Nanobody swaps against a Bacillota helix-turn-helix protein

An aspartate on one of the target's helices was the most distinctive residue of the site, with the starting nanobody's CDR2 loop gathered around it in a cluster of hydrogen bonds. The target was a DNA-binding helix-turn-helix protein from Bacillota. All structures and outcomes here came from a prediction model rather than from measurement, and real binding may differ.

Target sequence: MDYYEIGQRIRKIRKAHGLSQESLAERVGISNTHMSHIETGNTKLSLPVLVALADALDVCTDDFLHKRSTFVRSASIDAIIQILNACTTLQIKIIEDILKATKTSLDQHL

Starting nanobody: EVQLLESGGGLVQPGGSLRLSCAASGFTLSDYSMSWVRQAPGKGPEWVSGIFIRGSYIYYADSVKGRFTISRDNSKNTLYLQMNSLRAEDTAVYYCARMNLDESPFDSAYRGQGTLVTVSS

This is the structural model for those sequences.
């Protein structure tokens, strides 16, 4: 377990939310010193604190533990999931094709 | 001004039910991890249950699992604790508080006055 890399991912995601260390620490119920030590990898992150941070930053705990693009769970993602849950397998396949085409166009023009 | 006002406590027989309410004012309850803590006569504070900011994770002390349910209504800025199958050992003053994960079961700067629950025959 590389606590330095985990801490850097937490910091990156926190900054993407526009939150200071102080604000995030206050909201999840840890001290400012504890928050700083987590982000610099100077403490072993406990499971309750890891879960609290993931919940507060609207991500899965896996987003802290692995090297990959940050995927921020949001109200928009929740709405998309609700739509998909109401769809048949065929409808999901059609949606998938549209999403791929849309992403391709975005990549070409941006 | 930040305030938390607990209500719904009282005297109940073993096996009974109560619902505690905690009305928050001066801050948005859903911006903070929240907890219920209790303190029985002559004992230290005991963490009962907690709900994280987005409600993705909910925690219960082993002694109350399956009997108590934490919830909240963000439109009313209110936290709840539904207590079922009450036992004499549940007798305590119950506090609503912002969660403290470091040392204390609750953040003493941001807790209510408490509501007394007495479970007795």

Numbering is sequential along each chain, with no antibody scheme, and every swap was made in the binder. At the start, binder Ile53, Arg54 and Ser56 bonded to that aspartate, target Asp55, while binder Phe52 and Tyr57 covered the helix beside it. CDR1 lay against target Glu26, Arg27 and Val28, and CDR3 followed target Gly29, Ile30 and Ser31 to reach His34.

Trial 1 combined I53V with N100D and was predicted to weaken binding greatly. Binder Ile53 had rested against target Arg27 and Ala56, while binder Asn100 only grazed target Gly29. The variant could not be placed reliably, so neither the shorter side chain nor the added charge could be singled out.

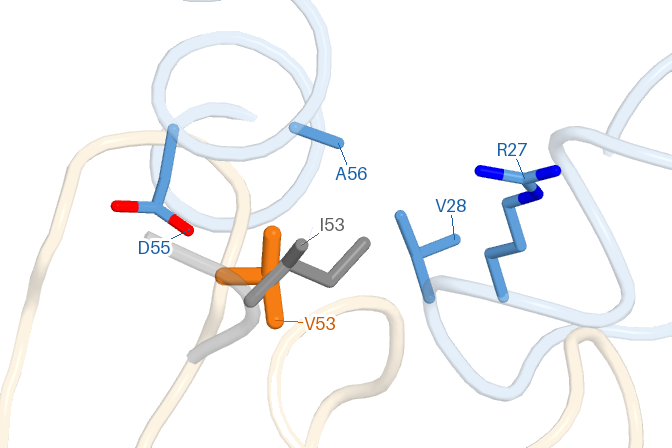
I53V laid onto the earlier pose, with the old side chain in gray, the new one in orange and target Arg27, Val28, Asp55 and Ala56 in blue. Dashes in these pictures mark polar contacts in a single prediction; a bond that most other predictions lack is treated as absent in the text.

In trial 2, F52W and N100T ranked far lower than the starting design. Binder Phe52 had covered target Val51, Ala52 and Asp55, and no dependable arrangement emerged after the swaps. Tryptophan may have been too bulky for that spot, though the threonine could also have contributed.

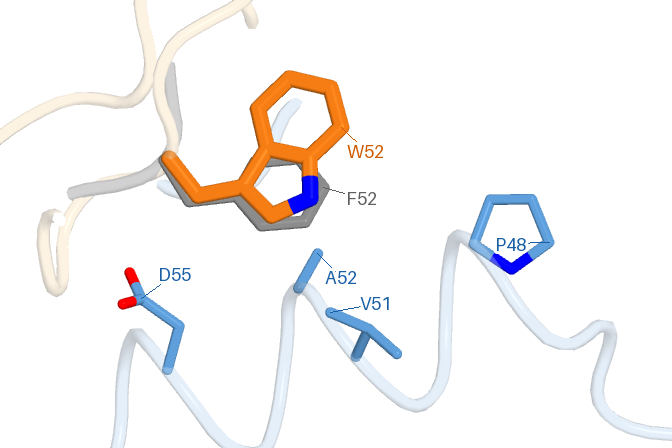
F52W superimposed on the earlier pose, beside target Pro48, Val51, Ala52 and Asp55.

Trial 3 introduced S33V and F106G, came out ahead in the prediction and became the running best. Like the serine before it, binder Val33 made a backbone hydrogen bond with target Arg27 and leaned on target Val28. Binder position 106 had no lasting target contact in either form. A nonpolar side chain plausibly suited the neighboring valine, but the unchanged contacts did not explain the gain.

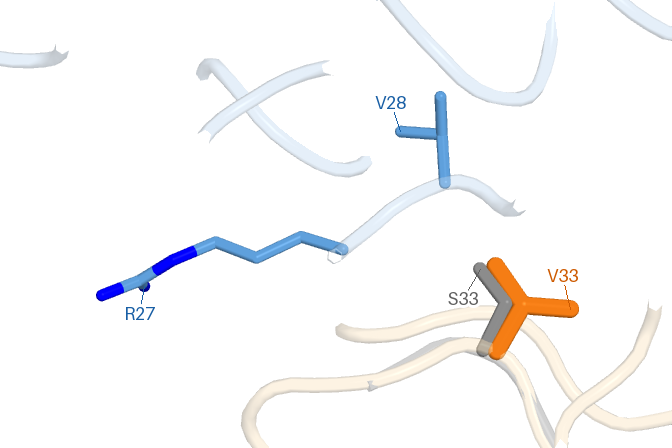
S33V next to target Arg27 and Val28.

The pair I53V and S56T, in trial 4, was predicted to diminish binding. Binder Ser56 had bonded to target Asp55 through both backbone and side chain, and the backbone of binder Ile53 had joined in. The variant's placement was uncertain. Threonine retains a hydroxyl, but its extra methyl might have crowded this turn.

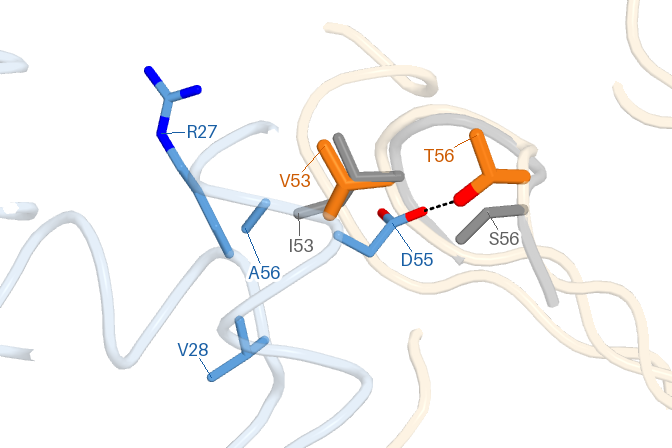
I53V and S56T with target Arg27, Val28, Asp55 and Ala56.

With V33A and M99I, trial 5 ranked lower than the running best. Binder Ala33 kept the backbone bond to target Arg27 but no longer pressed against target Val28. Binder Ile99, like the methionine, only brushed target Val28 and Gly29. The lost packing may have mattered, or the branched isoleucine may have shifted the base of CDR3.

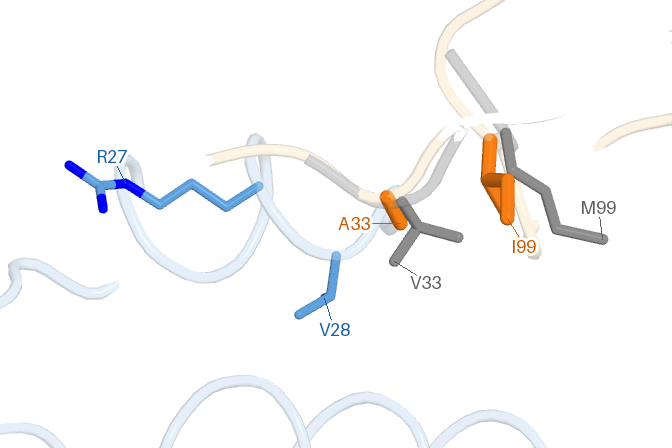
V33A and M99I near target Arg27 and Val28.

Trial 6 brought in I53W and G55V, which together were predicted to be strongly deleterious. Binder Ile53 had fitted against target Arg27 and Ala56, with binder Gly55 just reaching target Asp55, and the new design found no convincing position. A large ring could have overfilled the space, and valine disfavors backbone angles that glycine readily adopts in turns.

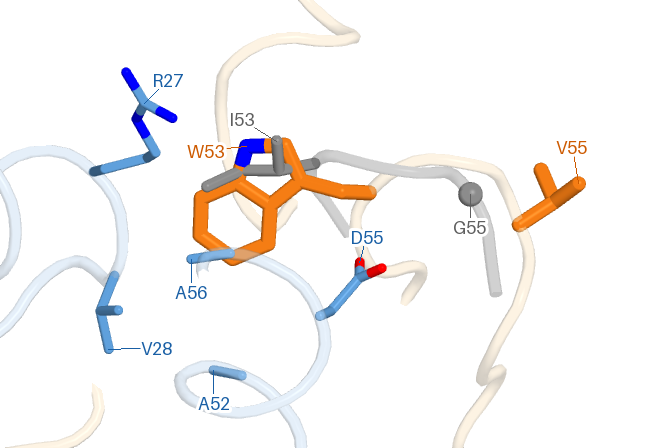
I53W and G55V among target Arg27, Val28, Ala52, Asp55 and Ala56.

In trial 7, S56M with Y59F came out behind in the prediction. Binder Met56 merely skimmed target Asp55, giving up the serine's hydrogen bonds, and a salt bridge between binder Asp31 and target Arg27 also disappeared. Binder position 59 had no steady partner on the target before or after. The missing serine hydroxyl, a good donor for a carboxylate, seemed the likelier cause.

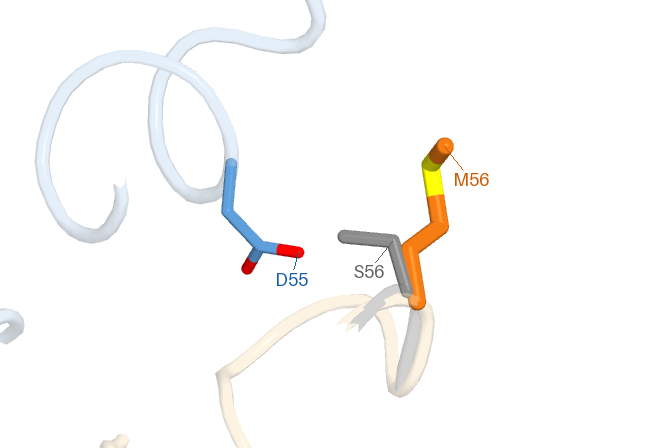
S56M at target Asp55, with the old binder laid onto the new pose.

Y32Q and L101K, the swaps of trial 8, were predicted to diminish binding sharply. Binder Tyr32 had lain across target Glu26 and Arg27. Binder Leu101 had nestled against target Ile30 and Val49 while bonding backbone to backbone with target Gly29. No trustworthy pose remained. A charged lysine would be a poor match for that hydrophobic patch, although the tyrosine ring was lost at the same time.

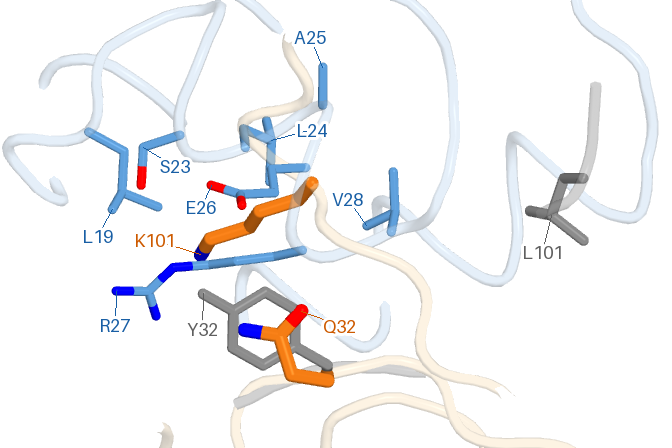
Y32Q and L101K overlaid on the earlier pose, with target residues including Leu24, Glu26, Arg27 and Val28.

Trial 9 made the swaps R54N and N100R and ranked lower. Binder Asn54 preserved the contacts with target Asp55, but the arginine's salt bridge to target Asp58 became an ordinary hydrogen bond. Binder Arg100 made fuller contact with target Gly29, while binder Asp102 lost a hydrogen bond to target Ser31. Removing a positive charge beside the target's aspartates, or disturbing CDR3, may have outweighed the added contact.

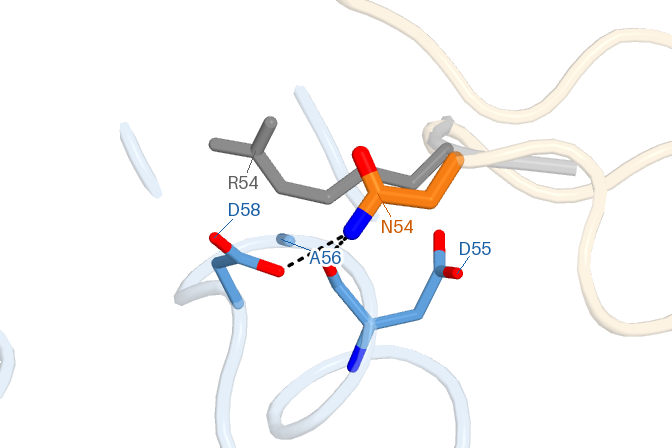
R54N facing target Asp55, Ala56 and Asp58.

Trial 10 paired V33A with I53V and was predicted to strengthen binding, so both swaps were carried forward. Binder Ala33 held the backbone bond to target Arg27 and this time stayed against target Val28. Binder Val53 reproduced the isoleucine's contacts with target Arg27, Asp55 and Ala56. The contacts thus offered no clear reason for the gain. Each swap had appeared earlier in a losing pair, which suggested either that those partners were responsible or that these smaller side chains fitted best together.

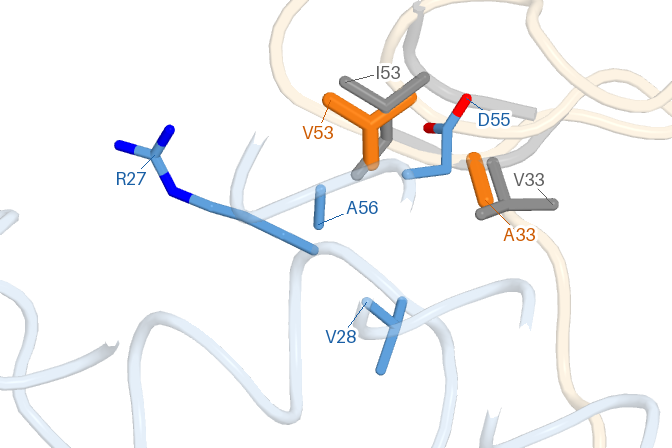
V33A and I53V alongside target Arg27, Val28, Asp55 and Ala56.

G55Y and D102Y left trial 11 far behind in the prediction. In the running best, the backbone of binder Gly55 bonded to target Asp55, and binder Asp102 lay against target Ile30 and His34 while hydrogen bonding with Ser31 and His34. The variant had no reliable placement. Tyrosine could have strained the CDR2 turn, or proved too large for the polar niche that the aspartate occupied.

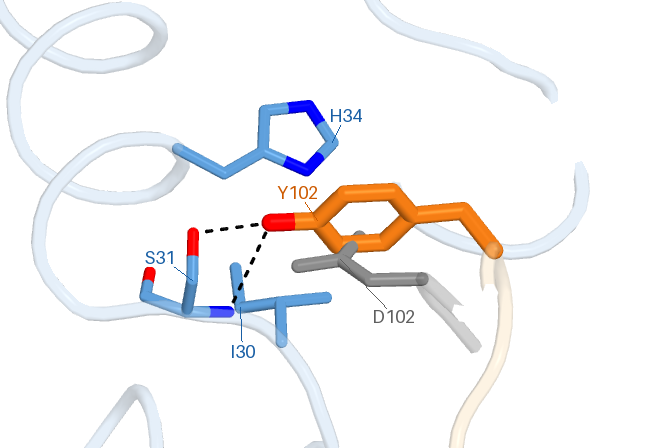
D102Y beside target Ile30, Ser31 and His34.

For trial 12, L101Q and D102Q were predicted to be highly deleterious. The original binder pair had spanned the target loop from Gly29 to Ser31 and reached target His34 and Val49, whereas the glutamine version could not be positioned with confidence. Glutamine probably replaced neither the leucine's nonpolar surface nor the aspartate's short, charged acceptor group well, but the effects were not separated.

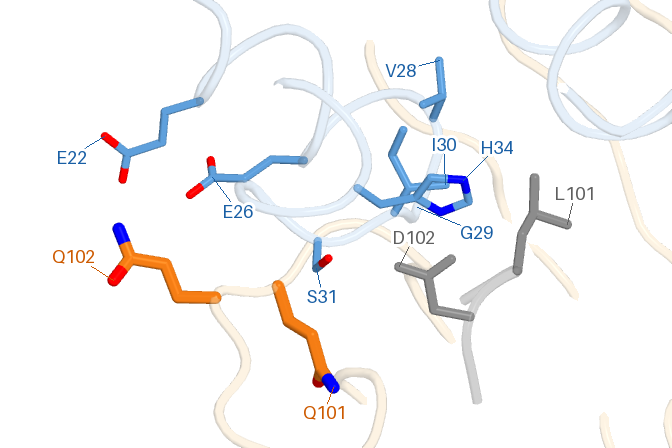
L101Q and D102Q on the earlier pose, with target residues including Gly29, Ile30, Ser31 and His34.

Trial 13, E103G with S104P, was predicted to boost binding and became the running best. Neither binder position touched the target consistently, before or after, so direct contacts did not account for the result. Glycine permits unusual backbone angles and proline restricts them, and together they may have favored a CDR3 shape that presented binder Leu101 and Asp102 well.

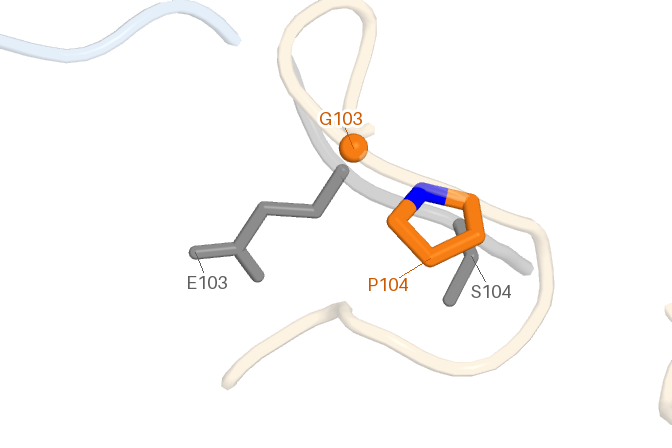
E103G and S104P, with no target residue near enough to be drawn.

In trial 14, F52V and M99S were predicted to weaken binding. Binder Val52 still met target Ala52 and Asp55 but no longer reached Val51, and binder Ser99 gave up a faint touch on target Val28. Binder Gly55 lost its hydrogen bond to target Asp55, while binder Arg54 gained one to that residue's backbone. Valine seemed too short to cover the helix as phenylalanine had, though the serine may have shared the cost.

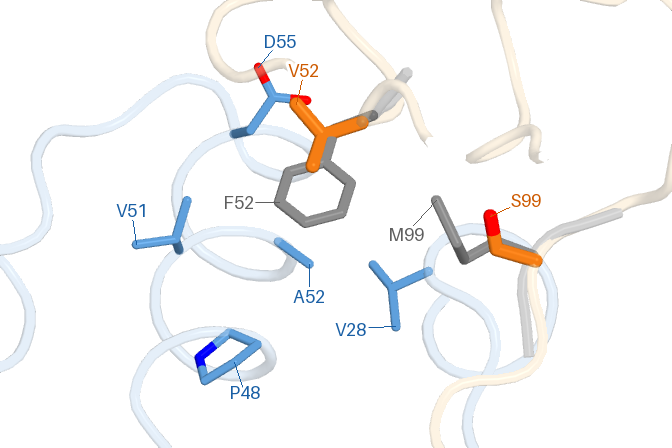
F52V and M99S with target Val28, Pro48, Val51, Ala52 and Asp55.

Trial 15 carried Y32M and L101V and ranked much lower. Binder Tyr32 had covered target Glu26 and Arg27, and binder Leu101 had reached target Ile30 and Val49. The new contacts were too uncertain to read. Valine is nonpolar but shorter than leucine, so reach may have mattered, as may the loss of the aromatic ring in CDR1.

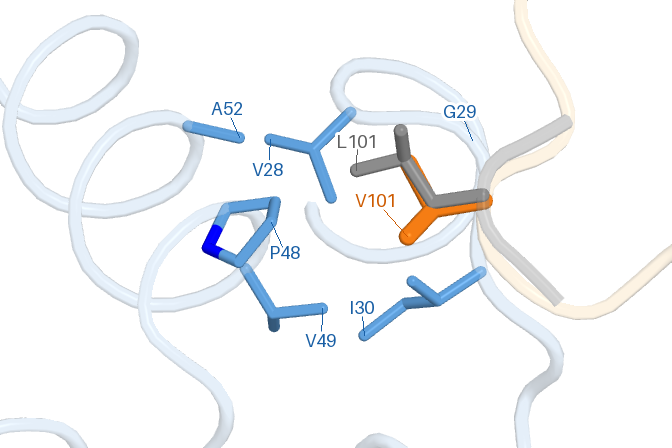
L101V placed on the earlier pose, near target Val28, Gly29, Ile30, Pro48, Val49 and Ala52.

With F52H and Y57I, trial 16 came out far behind in the prediction. Binder Phe52 and Tyr57 had both rested on target Val51, and without them the nanobody took up no credible position. A more polar histidine and a smaller, branched isoleucine presumably made a poorer cover for that nonpolar stretch of helix.

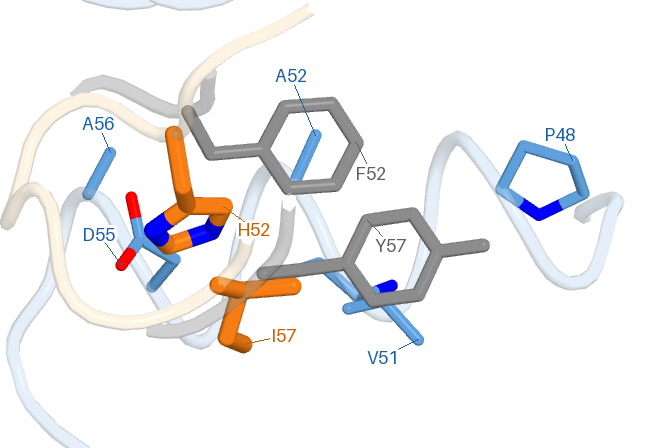
F52H and Y57I mapped onto the earlier pose, by target Pro48, Val51, Ala52, Asp55 and Ala56.

The best design overall came from trial 13 and differed from the start by S33A, I53V, E103G, S104P and F106G. It ranked far higher than the starting nanobody, and its interface was predicted with moderate confidence.

Final nanobody: EVQLLESGGGLVQPGGSLRLSCAASGFTLSDYAMSWVRQAPGKGPEWVSGIFVRGSYIYYADSVKGRFTISRDNSKNTLYLQMNSLRAEDTAVYYCARMNLDGPPGDSAYRGQGTLVTVSS

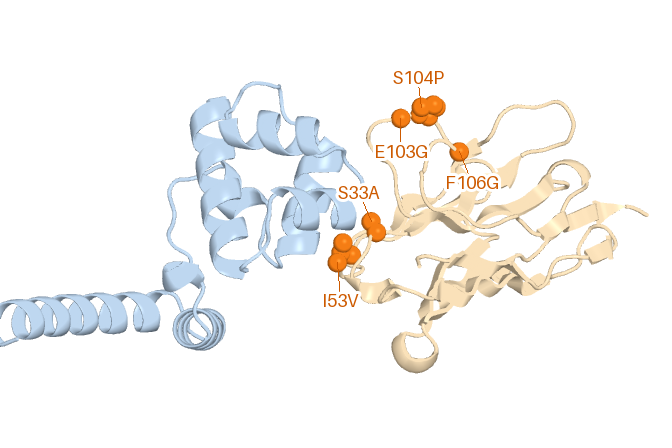
The whole final complex, with the target in pale blue, the binder in pale orange and the side chains that differ from the start as orange spheres.

The predictions favored a binder that surrounded target Asp55 with hydrogen bond donors and covered the nonpolar surfaces nearby. In CDR2, that meant aromatic Phe52 and Tyr57 over target Val51, a compact nonpolar Val53, a positive Arg54 near target Asp58, and small Gly55 and Ser56 in the turn. In CDR1, acidic Asp31 and aromatic Tyr32 met target Arg27, with a small Ala33 against target Val28. In CDR3, the preference was for hydrophobic Leu101 on target Ile30 and Val49, and for short, acidic Asp102 at target Ser31 and His34.

Because the swaps came in pairs, these preferences for single positions remained inferences. Designs ranked lower when they added bulk to the CDR2 turn, replaced the contacting aromatic rings, or altered binder positions 99 to 102. The predicted gains came from keeping the main contacts while making modest changes at binder positions 33 and 53 and placing glycine or proline in the part of CDR3 that lay off the target.